User: The target is a DUF3168 domain-containing protein.

Target sequence: MWVTAEPLLYYKVINNLVQNPITDRLVGGRVFDCVQKDVAYPYIVVGESNVTESERSPGMRETIGITFHVYSQYENGAEARELLKYLNYACRQHLEFRDYEIDWIKKDNSQVFTDIDQFTKHGVLRLLYRVRHKTLQEGV

Starting binder: RSYSKKILEEVEDNFEKVLEFEKDGLQIVVFVQDFSRSGRPLYFVFYFDERGFLVRVRFIHSLEELR

Computed backbone of the complex, before any changes:
């Protein structure tokens, strides 16, 4: 059984994001991995990652998606849009692995809408990471 | 074969391990990041299956969030 890069990629993306001082300036360290209640705006929720495609020939390759959510109560969508632009840049940087290689990263979609409460702006960004396994992994 | 050890070597260079235990057939290892600029603690939680493969990662702000 080959070992998916998904959990390690998730860790590295999140670690790079939370280590970036711009993230702290924009959301005050309010970055979470699950839905929040009673949290100050703005904040970021990083959704679960998932493997959307995988191939075992030639070589081991997989496509991994990560969905990012931003929540803002600024008077219009500008803050949410700025947060999504920042995430689109920051979540592509400094991704190095011992056993995997990133072939490409692309934006699958991005949008901002107003939640049903008529005050909260909800931004959604989905990134796709194409990952190649550098060598045959040992069967365990 | 020892994927959990190799992955943890990368993490241990930057973070302190604060917990290690087993639950529901998974080995769980928790690392604390140096304090963020906001002073809010951040913990990365690594889940390894019985073969030693990393199967899940969480990041939480309080150890009370562990199940």
């Amino acid at each position: 059984m080959w070992v998916t890069a998904e959990p390690l990629l998730y860790y590295k993306v999140i670690n790079n994001l939370v280590q970036n001082p711009i993230t702290d300036r924009l959301v005050g360290g309010r970055v979470f991995d699950c839905v929040q209640k009673d949290v100050a705006y703005p904040y970021i929720v990083v959704g679960e990652s998932n493997v959307t495609e995988s191939e075992r020939s030639p070589g081991m390759r997989e496509t991994i998606g990560i969905t990012f959510h931003v929540y803002s109560q600024y008077e219009n969508g500008a803050e949410a849009r700025e947060l999504l632009k920042y995430l689109n840049y920051a979540c592509r940087q400094h991704l190095e692995f011992r056993d995997y290689e990133i072939d490409w990263i692309k934006k699958d979609n991005s949008q901002v809408f107003t939640d049903i409460d008529q005050f909260t702006k909800h931004g959604v960004l989905r990134l796709l990471y194409r990952v190649r396994h550098k060598t045959l992994q040992e069967g365990v | 074969r020892s994927y959990s050890k190799k992955i943890l070597e990368e993490v241990e260079d930057n973070f302190e391990k604060v917990l290690e235990f087993e639950k529901d057939g998974l080995q769980i290892v928790v690392f604390v990041q140096d304090f963020s600029r906001s002073g809010r603690p951040l913990y990365f939680v690594f889940y390894f299956d019985e073969r030693g493969f990393l199967v899940r990662v969480r990041f939480i702000h309080s150890l009370e969030e562990l199940r």

Expert: All structures and binding changes here are computed predictions, not measurements.

User: What does N14Q+F15L+R56K+F59L do to the starting binder?

Expert: This mutant is predicted to stabilize the complex and becomes the reference on which further mutations are made. On the binder's helix, Q14 hydrogen-bonds to target N15, plausibly because glutamine reaches farther than asparagine. Binder L15 lies against target Y11, whereas F15 met target N15. The smaller binder L59 gives up target Y10, F32 and V46 but keeps its backbone hydrogen bond to D33. Binder position 56 stays peripheral. No single mutation can be credited.

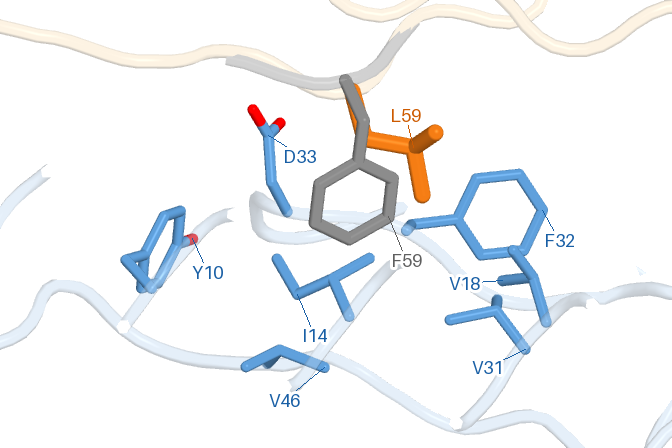
F59L near target I14, V31 and D33, with the old side chain gray, the new one orange and target residues blue. Throughout, dashed lines are the polar contacts of just the one model drawn; the text follows the consensus of the predictions, so the two can differ.

User: What about Q33L+F53W+L54V+R58F?

Expert: It is predicted to destabilize the complex greatly. Binder L33 gains contact with target V18 and Q19, but F58 cannot replace arginine's salt bridge to target D33. In the binder's loop, the shorter V54 loses target L8 and only grazes P7, while W53 loses target M1.

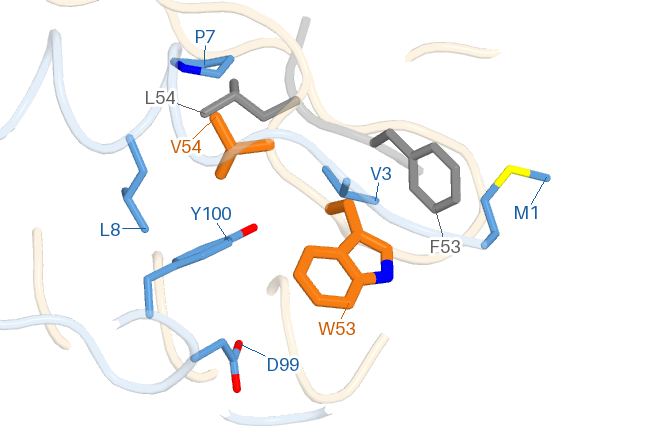
F53W and L54V beside target M1, V3, P7 and L8.

User: And Y3L+L42I+L59G?

Expert: Destabilization is predicted. Binder G59 keeps the backbone bond to target D33 but has no side chain to cover I14 and V31. Binder L3 lacks the hydroxyl for a hydrogen bond to target Y100, while binder I42 still meets target V18.

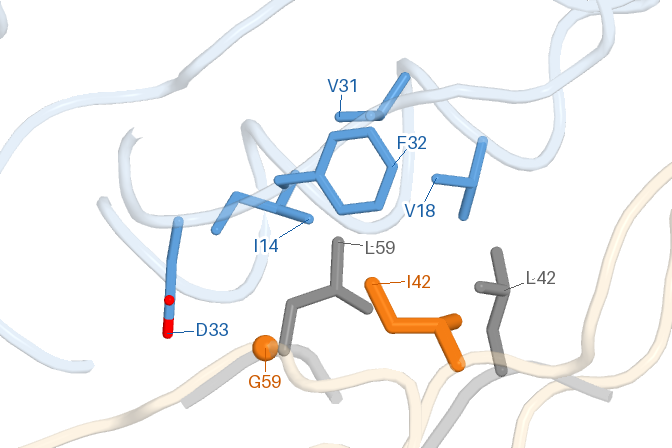
L59G and L42I with target I14, V18, V31 and D33.

User: How does E9S+L54F+K56P+R58E fare?

Expert: The modelled complex is strongly destabilized. R58E removes the salt bridge to target D33 and puts a like charge nearby. Binder F54 holds target P7 but loses L8, and proline may strain the binder's fourth strand. A new hydrogen bond from binder S9 to target R98 apparently cannot compensate.

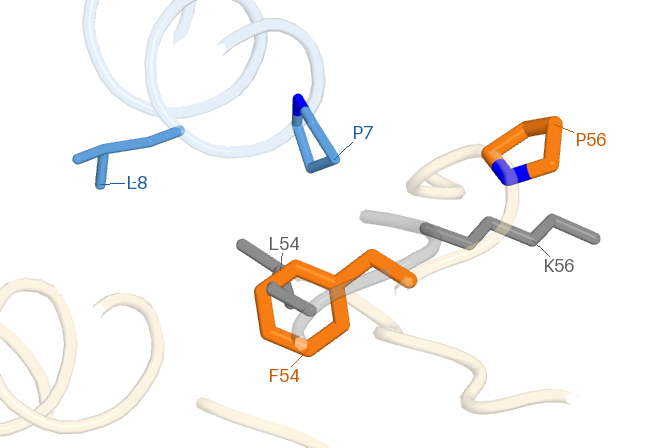
L54F and K56P near target P7 and L8.

User: What happens with E10R+F46L+F53L+L54V?

Expert: A large destabilization is expected. E10R trades the helix's salt bridge with target K12 for a position beside target R98, where the positive charges probably repel. Binder L46 still touches target Y11, but the smaller loop residues L53 and V54 lose target M1 and L8, respectively.

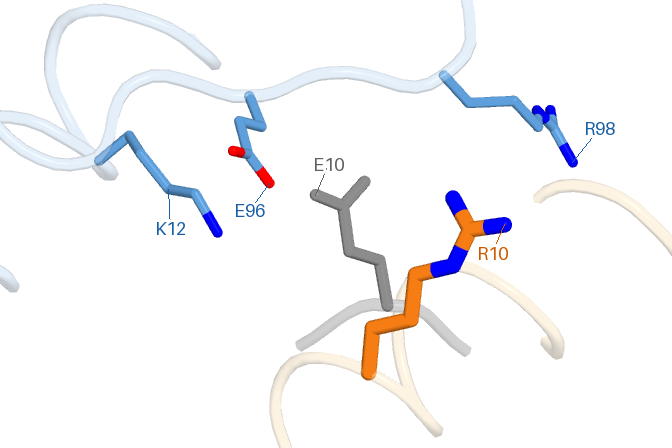
E10R among target K12, E96 and R98.

User: And Q33M+F35A+F46Y+V57Y?

Expert: This mutant is predicted to destabilize the complex severely, and the binder shifts. Its bulkier Y57 hydrogen-bonds to target S49 but leaves target Y11, which binder Y46 now hardly reaches. Binder M33 and A35 both meet target V18. The tyrosines may fit poorly here, though the shift makes causes hard to separate.

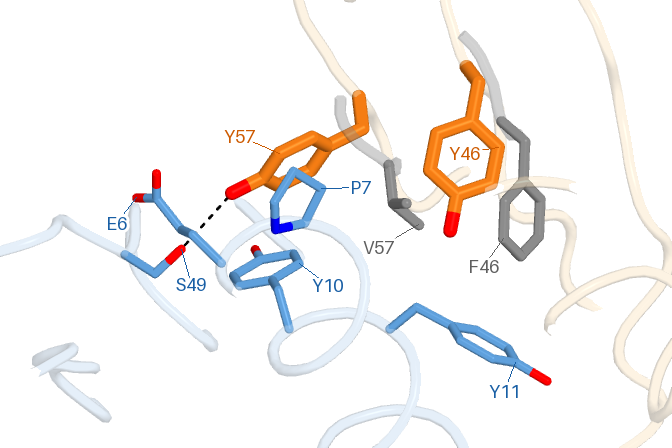
V57Y and F46Y with target P7, Y10, Y11 and S49.

User: What does F21Y+S36K+R37I do?

Expert: It stabilizes the predicted complex and becomes the new reference. Binder loop positions 36 and 37 previously made no lasting contact. Now K36 rests on target Q19 and P21, while I37 lies against target P21, D24 and R25 and forms a backbone hydrogen bond to D24. Extending the interface onto this helical patch probably explains the gain, since binder position 21 stays off the target, but no mutation is tested alone.

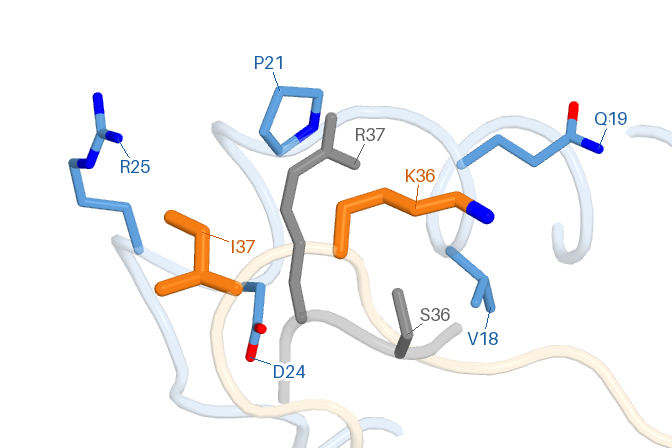
R37I and S36K by target Q19, P21, D24 and R25, with the old binder laid onto the new pose.

User: How about F35W+L42W+L59Y?

Expert: These larger side chains are expected to destabilize the complex. In the reference, binder F35 sits against target V18, D24, G29 and V31, all of which W35 abandons. Binder W42 spreads onto target G29 and V31, so the tryptophans may compete for space. Binder Y59 retains the backbone bond to target D33.

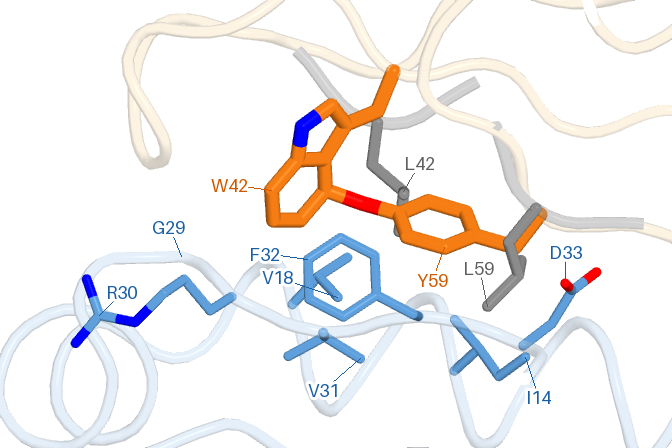
L59Y and L42W near target I14, V18, G29 and V31.

User: And E9Q+G39N+R58Q?

Expert: The prediction is a destabilized complex. Neutral Q58 on the binder's fourth strand loses the salt bridge to target D33, a likely cause because binder positions 9 and 39 hardly touched the target before. Binder K36 also comes away from target Q19 and P21.

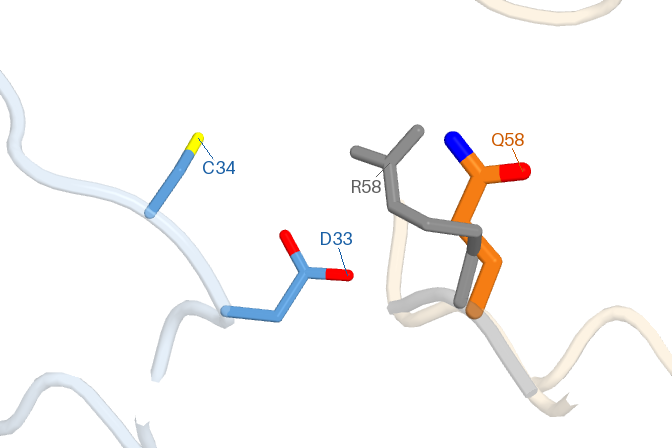
R58Q beside target D33 and C34.

User: What comes of L15M+I37Q+F44D?

Expert: It is predicted to destabilize the complex greatly. The binder cannot be placed reliably, so its new contacts are unknown. In the reference, binder F44 covers target Y11, I14 and N15, and burying a charged aspartate there would probably be costly.

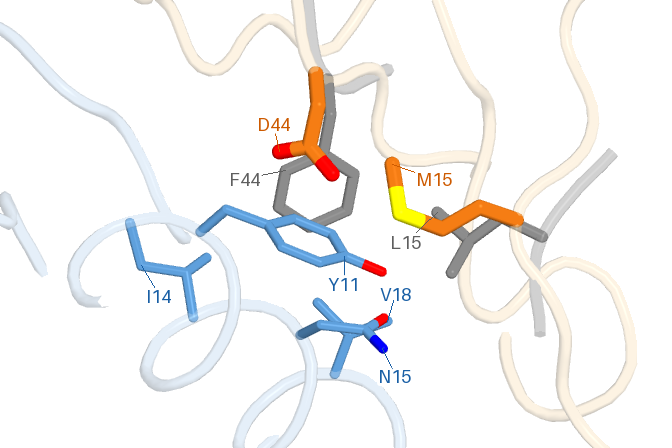
F44D and L15M near target Y11, I14 and N15, with the mutant laid onto the reference pose.

User: What about Q14N+Q33K+F35L?

Expert: This set destabilizes the modelled complex. Shortening binder Q14 removes its hydrogen bond to target N15, and binder L35 keeps target V18 and D24 without reaching G29 or V31. Binder K33 hydrogen-bonds to target N15 and Q19, which seems insufficient to offset the lost reach.

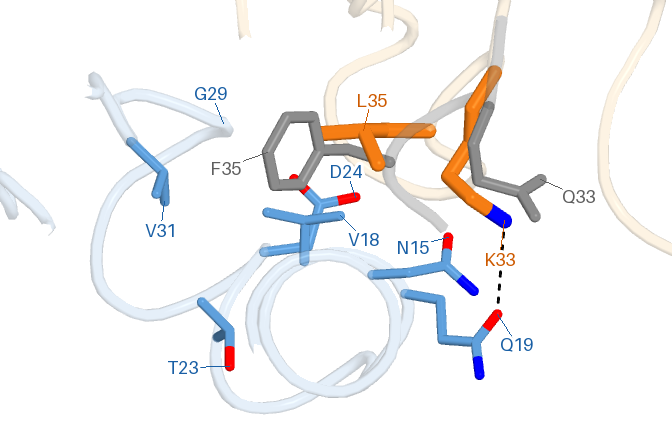
F35L and Q33K with target N15, V18, Q19, D24 and V31.

User: And Y3D+E10A+F35P+L54E?

Expert: Destabilization is expected, along with a shifted binder. Its D3 gains a hydrogen bond to the backbone of target V3, but its A10 cannot pair with target K12. Binder P35 and E54 both leave the interface. Proline generally suits strands poorly, and glutamate is an unlikely partner for the target's nonpolar P7 and L8.

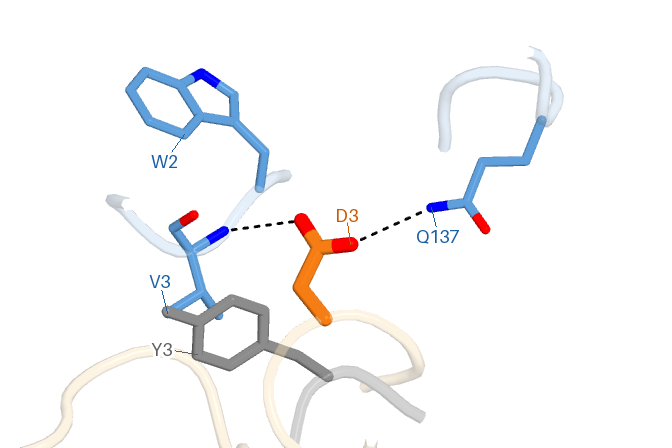
Y3D near target W2 and V3, with the old binder laid onto the new pose.

User: How does L15A+I37Q+F44L do?

Expert: The complex is predicted to be heavily destabilized. Binder A15 no longer reaches target Y11, and binder L44 keeps Y11 but loses target I14 and N15. Binder Q37 preserves the backbone bond to target D24 while releasing P21 and R25. Each mutation sheds nonpolar contact, the probable cost.

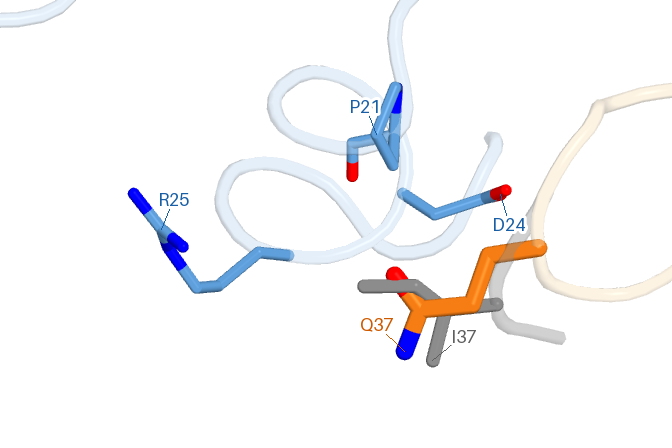
I37Q beside target P21, D24 and R25.

User: What is the effect of I7K+R40M+V57L?

Expert: Strong destabilization is predicted. Binder K7 exchanges contact with target L8 for V3 and a salt bridge to D99. Binder M40 removes a like charge near target R30 but loses the hydrogen bond to G28's backbone. Binder L57 keeps target Y10 and loses P7 and Y11, suggesting that compact valine fits this helix face better.

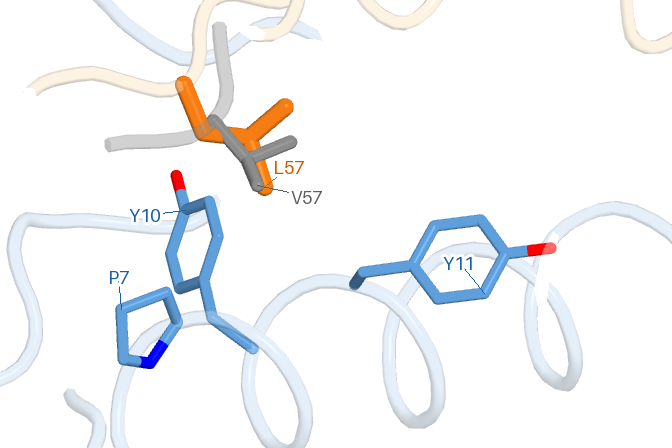
V57L with target P7, Y10 and Y11.

User: And I7L+D13Y+F35L+I37V?

Expert: The mutant is expected to destabilize the complex. D13Y removes the helix's salt bridge to target R98, and binder L35 falls short of target V31. Binder L7 and V37 keep their predecessors' partners, so the other two mutations are likelier causes.

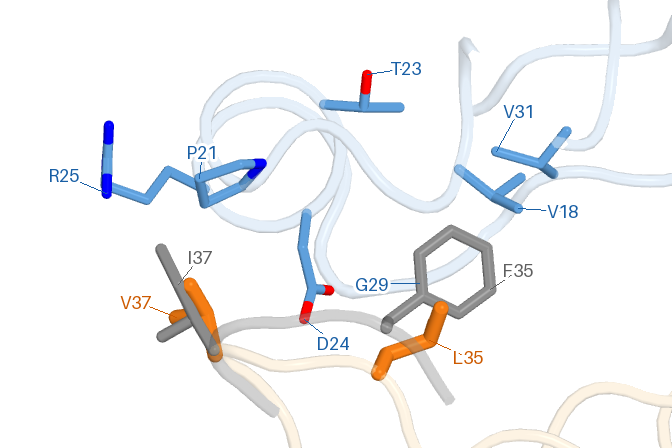
F35L and I37V among target V18, P21, D24, R25 and V31.

User: What about Y3M+E10W+L15H+L54W?

Expert: It greatly destabilizes the predicted complex. Binder W10 spreads over target L8, Y11 and K12 but forfeits the K12 salt bridge, and binder W54 trades target L8 for E6. Binder M3 stays on target V3, and binder H15 hydrogen-bonds to target Y11. The bulky rings may disturb neighboring packing, as binder V57 loses target P7 and Y11.

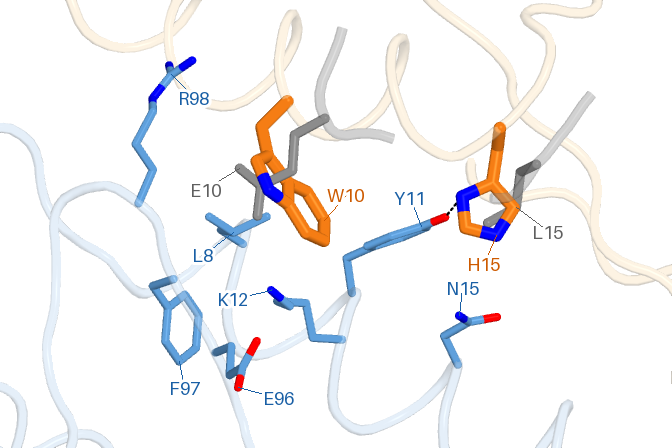
E10W and L15H near target L8, Y11, K12 and R98.

User: Which design is best overall?

Expert: The one combining N14Q+F15L+R56K+F59L with F21Y+S36K+R37I. Its interface is confidently modelled, and its complex is predicted to be far more stable than the starting one.

Final binder: RSYSKKILEEVEDQLEKVLEYEKDGLQIVVFVQDFKISGRPLYFVFYFDERGFLVKVRLIHSLEELR

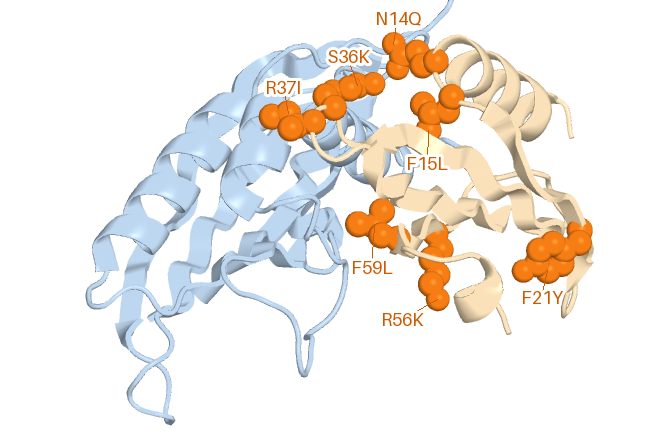
The final complex, with the target pale blue, the binder pale orange and side chains that differ from the start as orange spheres.

User: What does this target want from a binder?

Expert: The predictions favor a closely fitted nonpolar core, though grouped mutations make each preference an inference. Binder F44 and F46 supply aromatic rings around target Y11, helped by binder L15 and compact V57. Leucine suits binder position 54, against target P7 and L8, and position 59, against target I14. Binder F35, K36 and I37 extend the interface across target V18, P21 and D24, with a phenyl ring at 35 and a branched nonpolar side chain at 37.

Around that core, they favor matched polar partners: acidic binder E10 and D13 for target K12 and R98, basic binder R58 for target D33, and binder Q14 for target N15. They disfavor neutralizing or reversing those charges, shrinking or charging the core, and crowding it with larger rings.